The starting design is an 87-residue helical minibinder set against a bacterial 3-keto-disaccharide hydrolase domain-containing protein, of which the target sequence may be one domain. All structures and binding outcomes here come from computation, and none has been measured.

Target: MFNGKDLDGWQQVGPGSFVVKNGMMKTEGGMGMLWYTREKIARATIRVVFRLTARESDSGVFIRIPEKPTEPWMPINRGYEVEIGDWPDDYSCTGVLYTFTKALARPIKPVGEWNTMDITIDGPHSIVYLNGVKVTDFAEGQPVPAKPPGSHDPDRGPRPDTGFIGLQNHPGSEVYFKEVSVTPLPR

Starting design: MLELLEELIERSEDRPIRRQVLEFLDYLFGRGRMASRAGLLRRFVRELLEKEPPAAFTPAERAFAEQVAEAAGDPAKVREAIRRYAQ

The predicted pose of the binder on its target:
């Protein structure tokens, strides 16, 4: 998916941006979303290799996005955000489906080190390994925490089996990505 | 607070203060992240004010953004800055 040289096949939405530097993508600026335009993803493992530059670095991998995003907020509300961040909340740390699932483990490496995250989309199942350790094992229909009243937490309800994927640019945060690749699951 | 932020977002049209600052504040307040993301908020707004051309913000918008950055560690003061800007 990422070719190591430019953002060919990707589109940015929102005021923030991803820039290519030294063969990597880097987040910068305001709120943004970089989404893969060439195809929706189904029955595949997405590998994301990323590095945090600070304790408070924040980003995410969006999956199961139902339609082409035109602004950065819809993927949060109507897809799943696979969290990137070293936060103490078990529902908002690296590898969880943000606000939907509780982390099974916290195998994130120290700031400055590369992490490998493998996100498997298989029909109703979303499975996340971080550095070889399972963090998320979720199937559509499993109970999730209710959306807190009056909050801007993501909308509850099922996401599609086939959807677009993307990366979050969080304001004030710097995250490097050196690999975003897709491997189809065997039939 | 969220009702006030929504009102400000609507009346700000597609201006940079809406897209860069107000929508981010709405996200942070609406998800209870003001305290945890205080450092990110401060850094982002300060960078925004340095990098954007002076004409990107009206004097009132710039004053508001500066107050937000200064108050970022204190959600009550950020709420006060928002209320003052809404007047």
């Amino acid at each position: 998916m990422f070719n190591g040289k430019d953002l060919d096949g990707w589109q940015q939405v929102g005021p923030g941006s991803f820039v290519v530097k030294n063969g990597m993508m880097k987040t910068e600026g305001g709120m943004g979303m970089l989404w893969y335009t060439r195809e929706k993803i189904a029955r595949a493992t997405i590998r994301v290799v990323f590095r945090l530059t600070a304790r408070e670095s924040d980003s995410g991998v969006f999956i199961r996005i139902p339609e082409k995003p035109t602004e950065p907020w819809m993927p949060i509300n109507r897809g799943y955000e696979v969290e990137i961040g070293d936060w103490p909340d078990d529902y908002s740390c690296t590898g969880v489906l943000y606000t939907f699932t509780k982390a099974l483990a916290r195998p994130i490496k120290p700031v400055g080190e590369w992490n490998t995250m493998d996100i498997t989309i298989d029909g109703p199942h979303s499975i996340v390994y971080l550095n070889g350790v399972k963090v998320t094992d979720f199937a559509e229909g499993q109970p999730v925490p209710a959306k807190p009243p009056g909050s801007h937490d993501p909308d509850r309800g099922p996401r599609p089996d086939t959807g677009f994927i993307g990366l979050q640019n969080h304001p004030g945060s710097e995250v490097y990505f050196k690999e975003v690749s897709v491997t189809p699951l065997p039939r | 607070m969220l009702e006030l932020l929504e009102e400000l977002i609507e009346r700000s049209e597609d201006r940079p203060i809406r897209r860069q600052v107000l929508e981010f504040l709405d996200y942070l307040f609406g998800r209870g992240r003001m305290a945890s993301r205080a450092g990110l908020l401060r850094r982002f707004v300060r960078e925004l004010l340095e990098k954007e051309p002076p004409a990107a913000f009206t004097p009132a918008e710039r004053a508001f953004a500066e107050q937000v950055a200064e108050a970022a560690g204190d959600p009550a003061k950020v709420r006060e800055a928002i209320r003052r800007y809404a007047q």

The binder meets the target mainly through its second and third helices and the loop between them. Helix 2 runs past the target's P15, W73, Y98, H152, H170 and P171. The connecting loop reaches the target's D58 and W87, and helix 3 lies against target loops carrying G29, G30, E56 and G172. Each step makes one or more swaps in the working design, the best one so far.

## Step 1: F44->S

The binder's F44, on helix 3, rests against the target's G29, G30 and P171. Is F44->S worth making?

Probably not; binding is predicted to fall sharply, and no reliable pose emerges. Glycines leave backbone exposed for a flat ring to cover, and a small polar serine likely leaves that surface bare.

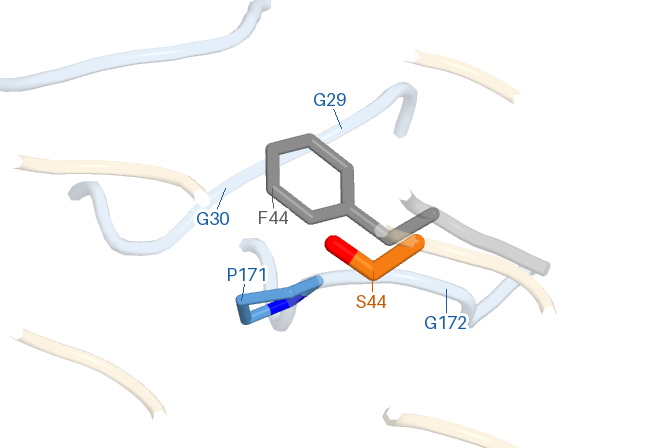
F44->S near the target's G29, G30 and P171, with the old side chain gray, the new one orange and target residues blue. The close-ups each come from a single predicted structure, whose polar contacts are dashed; a bond that most other predictions lack is treated as absent in the text.

## Step 2: R43->E

Next door, the binder's R43 forms a salt bridge with the target's E56 and a hydrogen bond to the backbone of G172. Does R43->E cost any binding?

Yes, a large loss is predicted, with no trustworthy placement on the target. Glutamate cannot donate that hydrogen bond, and its negative charge probably repels E56.

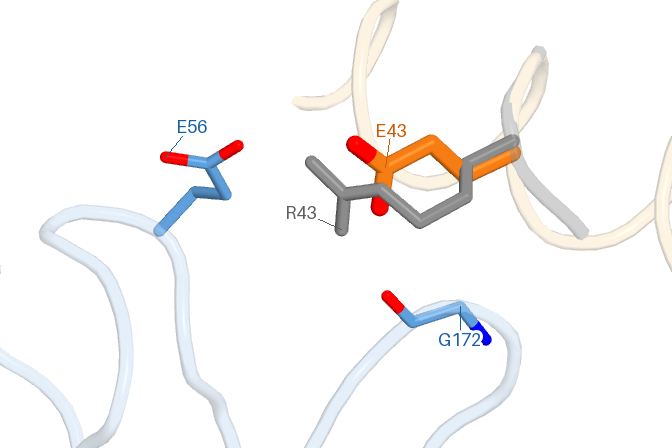
R43->E, laid onto the working design's pose, beside the target's E56 and G172.

## Step 3: F29->E

The binder's F29, on helix 2, has no lasting contact with the target. After F29->E, how does the binder compare with the working design?

It is predicted to bind far worse, and its position becomes uncertain. Target contacts do not explain this. The ring may support the binder's own fold, which a charged side chain could upset.

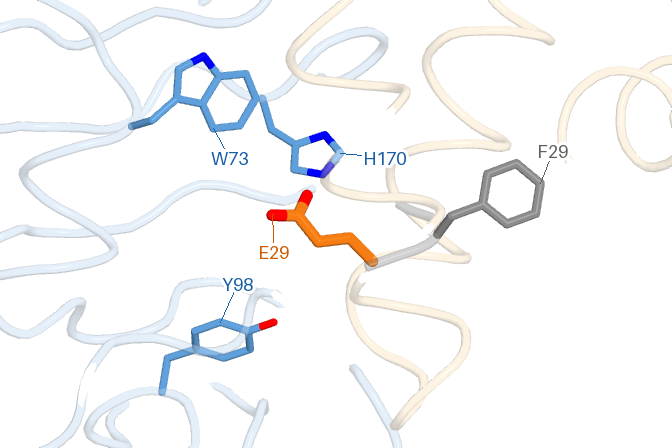
F29->E, laid onto the working design's pose, with the target's W73, Y98 and H170.

## Step 4: F44->L

Leucine would keep the binder hydrophobic where F44 covers the target's G29, G30 and P171. Is F44->L worthwhile?

Probably not; predicted binding drops steeply, again without a dependable pose. Taken with serine, this suggests that the patch needs the breadth and flatness of a ring as well as a nonpolar surface.

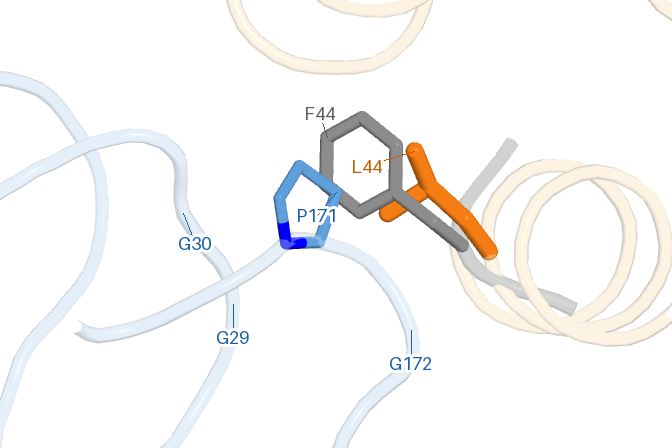
F44->L beside the target's G29, G30, P171 and G172.

## Step 5: Y27->S + R43->P

On helix 2, the binder's Y27 leans on the target's W73, while R43 holds E56 and G172. Is there a binding cost to Y27->S + R43->P?

Yes, the predicted loss is large, and the binder finds no settled position. Serine gives up aromatic packing, while proline removes the charge and may distort helix 3. Either or both could be responsible.

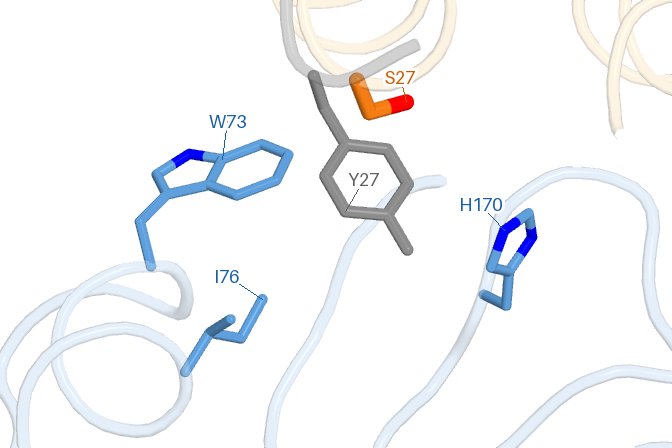
Y27->S, laid onto the working design's pose, with the target's W73, I76 and H170.

## Step 6: F24->Y + R46->E

The binder's F24, on helix 2, sits against the target's H170 and P171; its R46, on helix 3, makes no steady contact. How does F24->Y + R46->E compare with the working design?

It is predicted to bind better, and both swaps are carried forward. Y24 keeps the packing and adds a hydrogen bond to H170, while E46 stays clear of the target. The new hydroxyl is a plausible cause, but neither swap is tested alone.

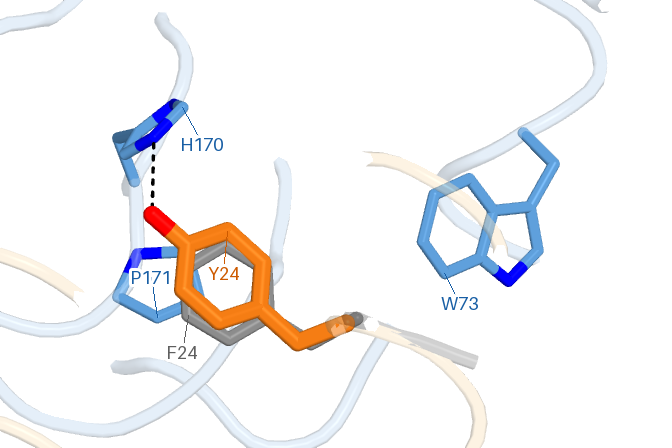
F24->Y with the target's W73, H170 and P171.

## Step 7: R37->S

In the binder's connecting loop, R37 pairs with the target's D58 and lies against W87. Would R37->S pay off?

Probably not; weaker binding is expected. Serine only grazes W87 and seems too short to reach D58. The binder's R33 takes up a salt bridge with D58, but its R43 loses the one with E56.

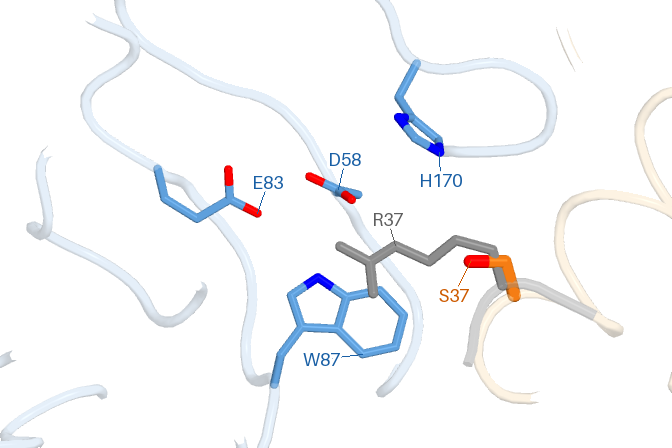
R37->S among the target's D58, E83, W87 and H170.

## Step 8: R31->P + R43->E

At the end of helix 2, the binder's R31 touches the target's H152 and hydrogen-bonds to its backbone; R43 still holds E56 and G172. Does R31->P + R43->E sacrifice binding?

Yes, predicted binding falls heavily, with no credible pose. Proline cannot donate a hydrogen bond, but R43->E alone already brings a large loss in step 2, so the proline's share is unknown.

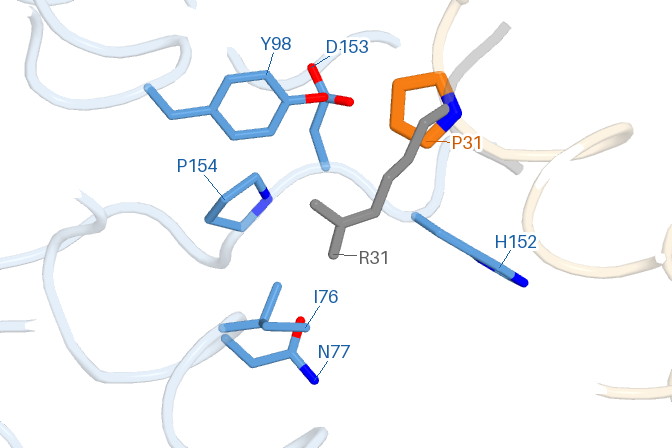
R31->P, laid onto the working design's pose, near the target's Y98, H152, D153 and P154.

## Step 9: R31->Y

Here only the binder's R31, the partner of the target's H152, changes. Where does R31->Y stand against the working design?

It is predicted to bind worse. Yet Y31 keeps the backbone hydrogen bond and spreads over the target's I76, Y98, H152, D153 and P154, and the binder's R37 gains a salt bridge with E83. These contacts do not account for the loss, though the bulky ring may fit awkwardly.

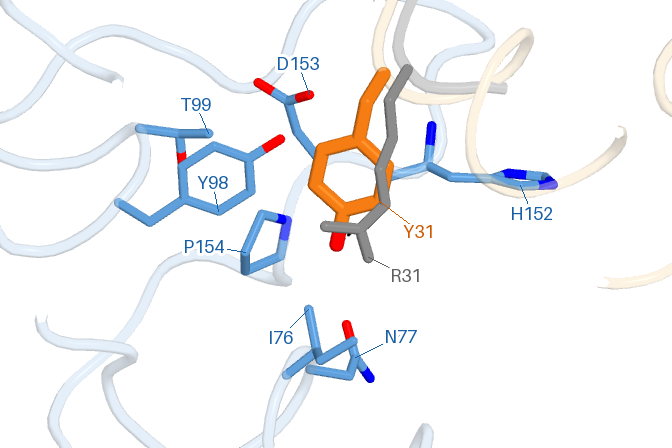
R31->Y among the target's I76, Y98, H152, D153 and P154.

## Step 10: Q20->M

The binder's Q20, on helix 2, lies against the target's P15. Is Q20->M worth a try?

Probably not; the prediction is much weaker binding and an unresolved pose. Methionine could in principle pack on proline too, so the reason is unclear. Glutamine's neutral, polar tip may suit this spot better.

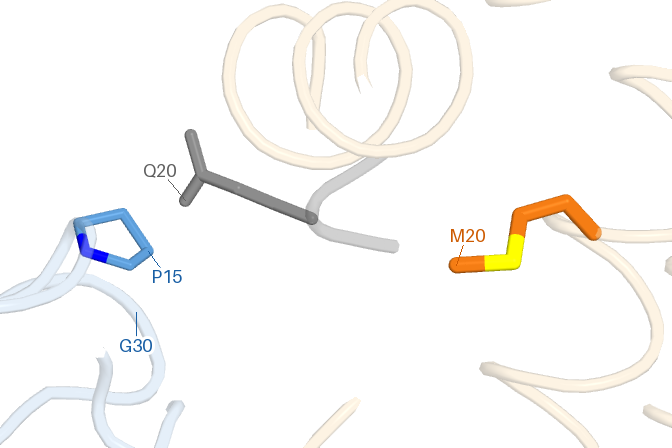
Q20->M, laid onto the working design's pose, beside the target's P15 and G30.

## Step 11: S36->N

In the working design, the binder's loop residue S36 touches the target's W87. Does S36->N cost anything in binding?

Yes, the computed loss is large. N36 still touches W87, so the contacts offer no explanation. Serine may help shape the loop in a way that the larger asparagine cannot.

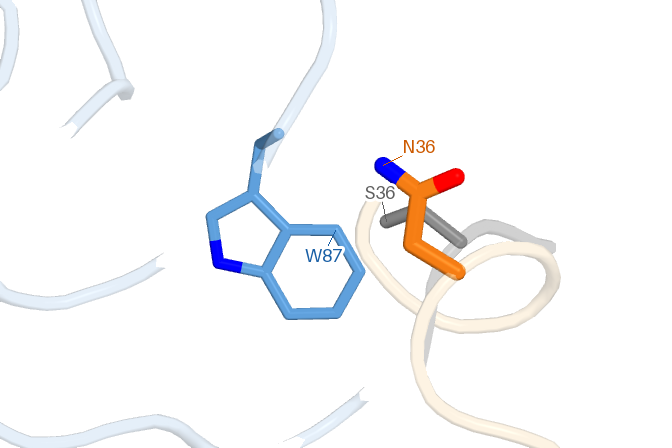
S36->N beside the target's W87.

## Step 12: R31->K

Lysine would keep the positive charge where the binder's R31 packs and hydrogen-bonds at the target's H152. How does R31->K measure up to the working design?

Its predicted binding is weaker. K31 rests on the target's Y98 and H152 but lacks the backbone hydrogen bond. That may contribute, although tyrosine shows that keeping the bond is not sufficient.

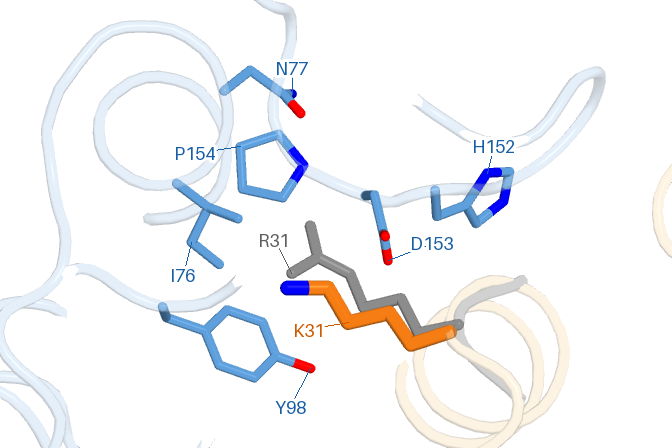
R31->K near the target's Y98, H152, D153 and P154.

## Step 13: R31->H

Histidine would put a small polar ring where the binder's R31 meets the target's H152 and its backbone. Is R31->H worth making?

Probably, yes. A gain in binding is predicted, and H31 joins the working design. It keeps the backbone hydrogen bond, adds one to the target's Y98, and packs against both residues. Elsewhere, the binder's Y24, Y27 and R37 gain contacts with the target's M31, I76 and E83, respectively. Bonding to both Y98 and H152, which arginine, tyrosine and lysine do not manage here, is the likely advantage.

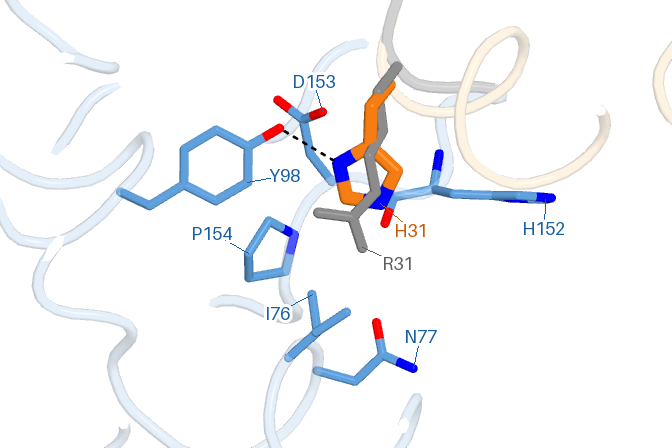
R31->H among the target's I76, Y98, H152, D153 and P154.

## Step 14: R37->H

The binder's R37 now forms salt bridges with the target's D58 and E83, hydrogen-bonds to S92 and rests on W87. Does R37->H give up any binding?

No, it is predicted to gain binding, and the swap is kept. H37 hydrogen-bonds to D58 and packs against W87 and the target's H170. The binder's R33 takes over both salt bridges and settles on Y98, while its Y24 and Y27 lose their contacts at M31 and I76. Unlike serine, histidine still engages D58 and W87, and it probably leaves room for R33 to serve the acidic pair.

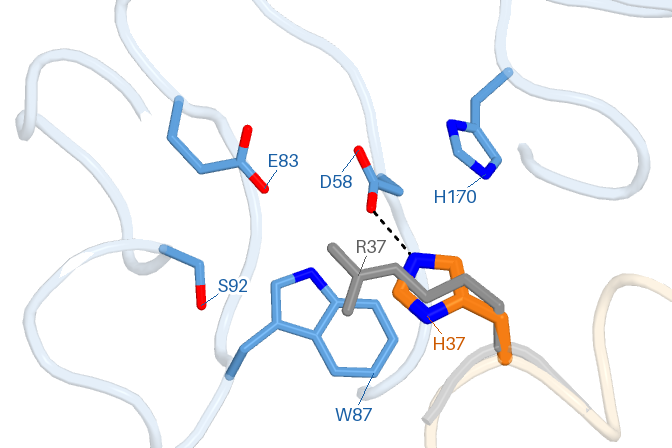
R37->H among the target's D58, E83, W87, S92 and H170.

## Step 15: Y27->F + R43->I

The binder's Y27 lies against the target's W73 and H170, and R43 bonds to E56 and G172. With Y27->F + R43->I, how does the binder compare with the working design?

It is expected to bind worse. F27 keeps its packing and adds the target's I76, and the binder's E23 gains a hydrogen bond to W73. But I43 merely brushes G172, and the binder's R33 loses D58, E83 and Y98. The missing salt bridges are a plausible cause, though the two swaps cannot be separated.

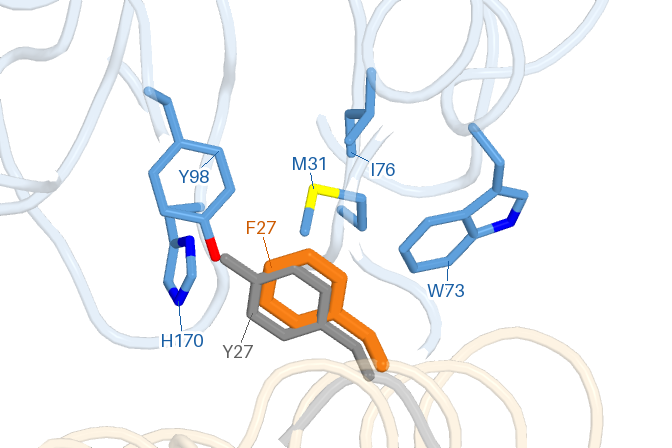
Y27->F with the target's M31, W73, I76, Y98 and H170.

## Step 16: Q20->K + E23->D

Along helix 2, the binder's Q20 meets the target's P15, and its E23 meets W73. Is Q20->K + E23->D worthwhile?

Probably not; a steep fall in binding is predicted, with no convincing pose. Lysine brings a charge near P15, and the shorter aspartate may not reach W73. Either could matter, though step 10 already suggests that position 20 is sensitive.

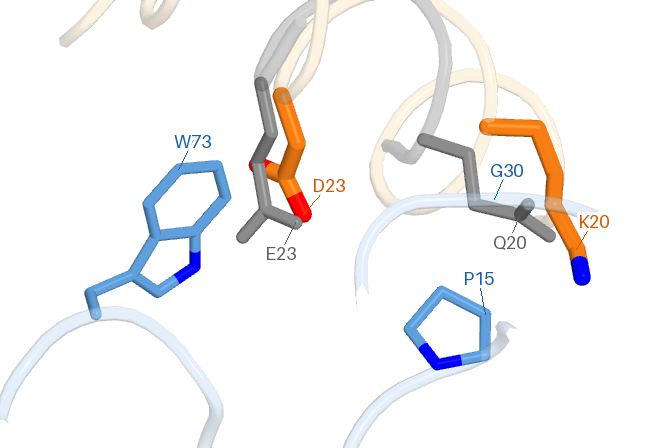
Q20->K + E23->D, laid onto the working design's pose, with the target's P15, G30 and W73.

## Step 17: H31->F

The binder's H31 packs against the target's Y98 and H152 and hydrogen-bonds to both. Does H31->F cost binding?

Yes, a loss is predicted. F31 covers Y98, H152, D153 and P154 but makes neither hydrogen bond. The binder's D26 gains packing on H152 and its R33 a hydrogen bond to Y98, apparently without making up the difference. As with tyrosine, wider ring contact seems a poor substitute for a well-placed polar group.

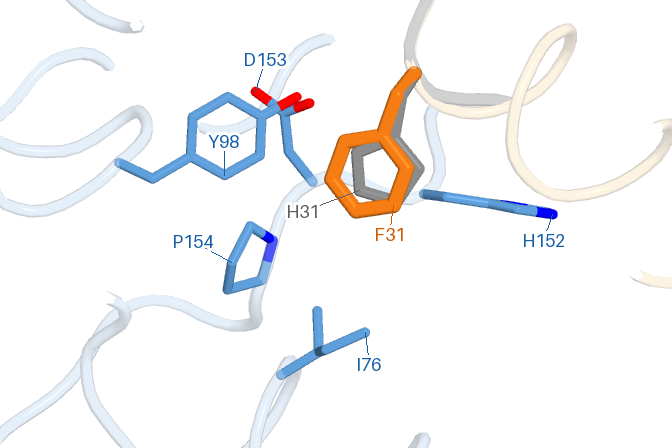
H31->F among the target's I76, Y98, H152, D153 and P154.

## The final design and what the target wants

The best design comes from step 14 and carries F24->Y + R31->H + R37->H + R46->E. It is predicted to bind far better than the start, with a confidently modelled interface.

Final design: MLELLEELIERSEDRPIRRQVLEYLDYLFGHGRMASHAGLLRRFVEELLEKEPPAAFTPAERAFAEQVAEAAGDPAKVREAIRRYAQ

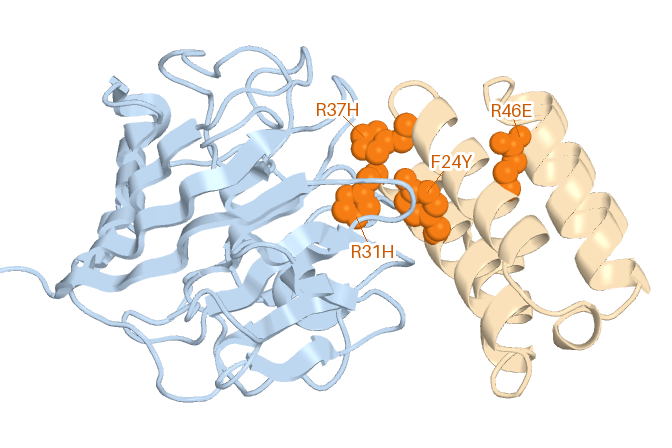
The whole final complex, with the target pale blue, the binder pale orange and the side chains that differ from the start as orange spheres.

The predictions favor compact polar rings at binder positions 31 and 37. H31 links the target's Y98 to the backbone of H152, and H37 engages D58 and W87. Arginines meet the target's acidic residues, with R33 at D58 and E83, and R43 at E56.

Aromatic side chains appear to suit the remaining patches: F44 over the target's G30 and P171, Y27 against W73, and Y24 at H170 and P171. Y27 is only ever changed alongside another residue, and the gain with Y24 comes together with E46.

The predictions also favor leaving the binder's Q20, F29 and S36 alone, although their contacts do not reveal why. They argue against a negative charge at 43, serine or leucine at 44, serine at 37, and lysine or a larger ring at 31. On this target, a side chain that touches more residues is not necessarily predicted to bind better than one that places its hydrogen bonds well.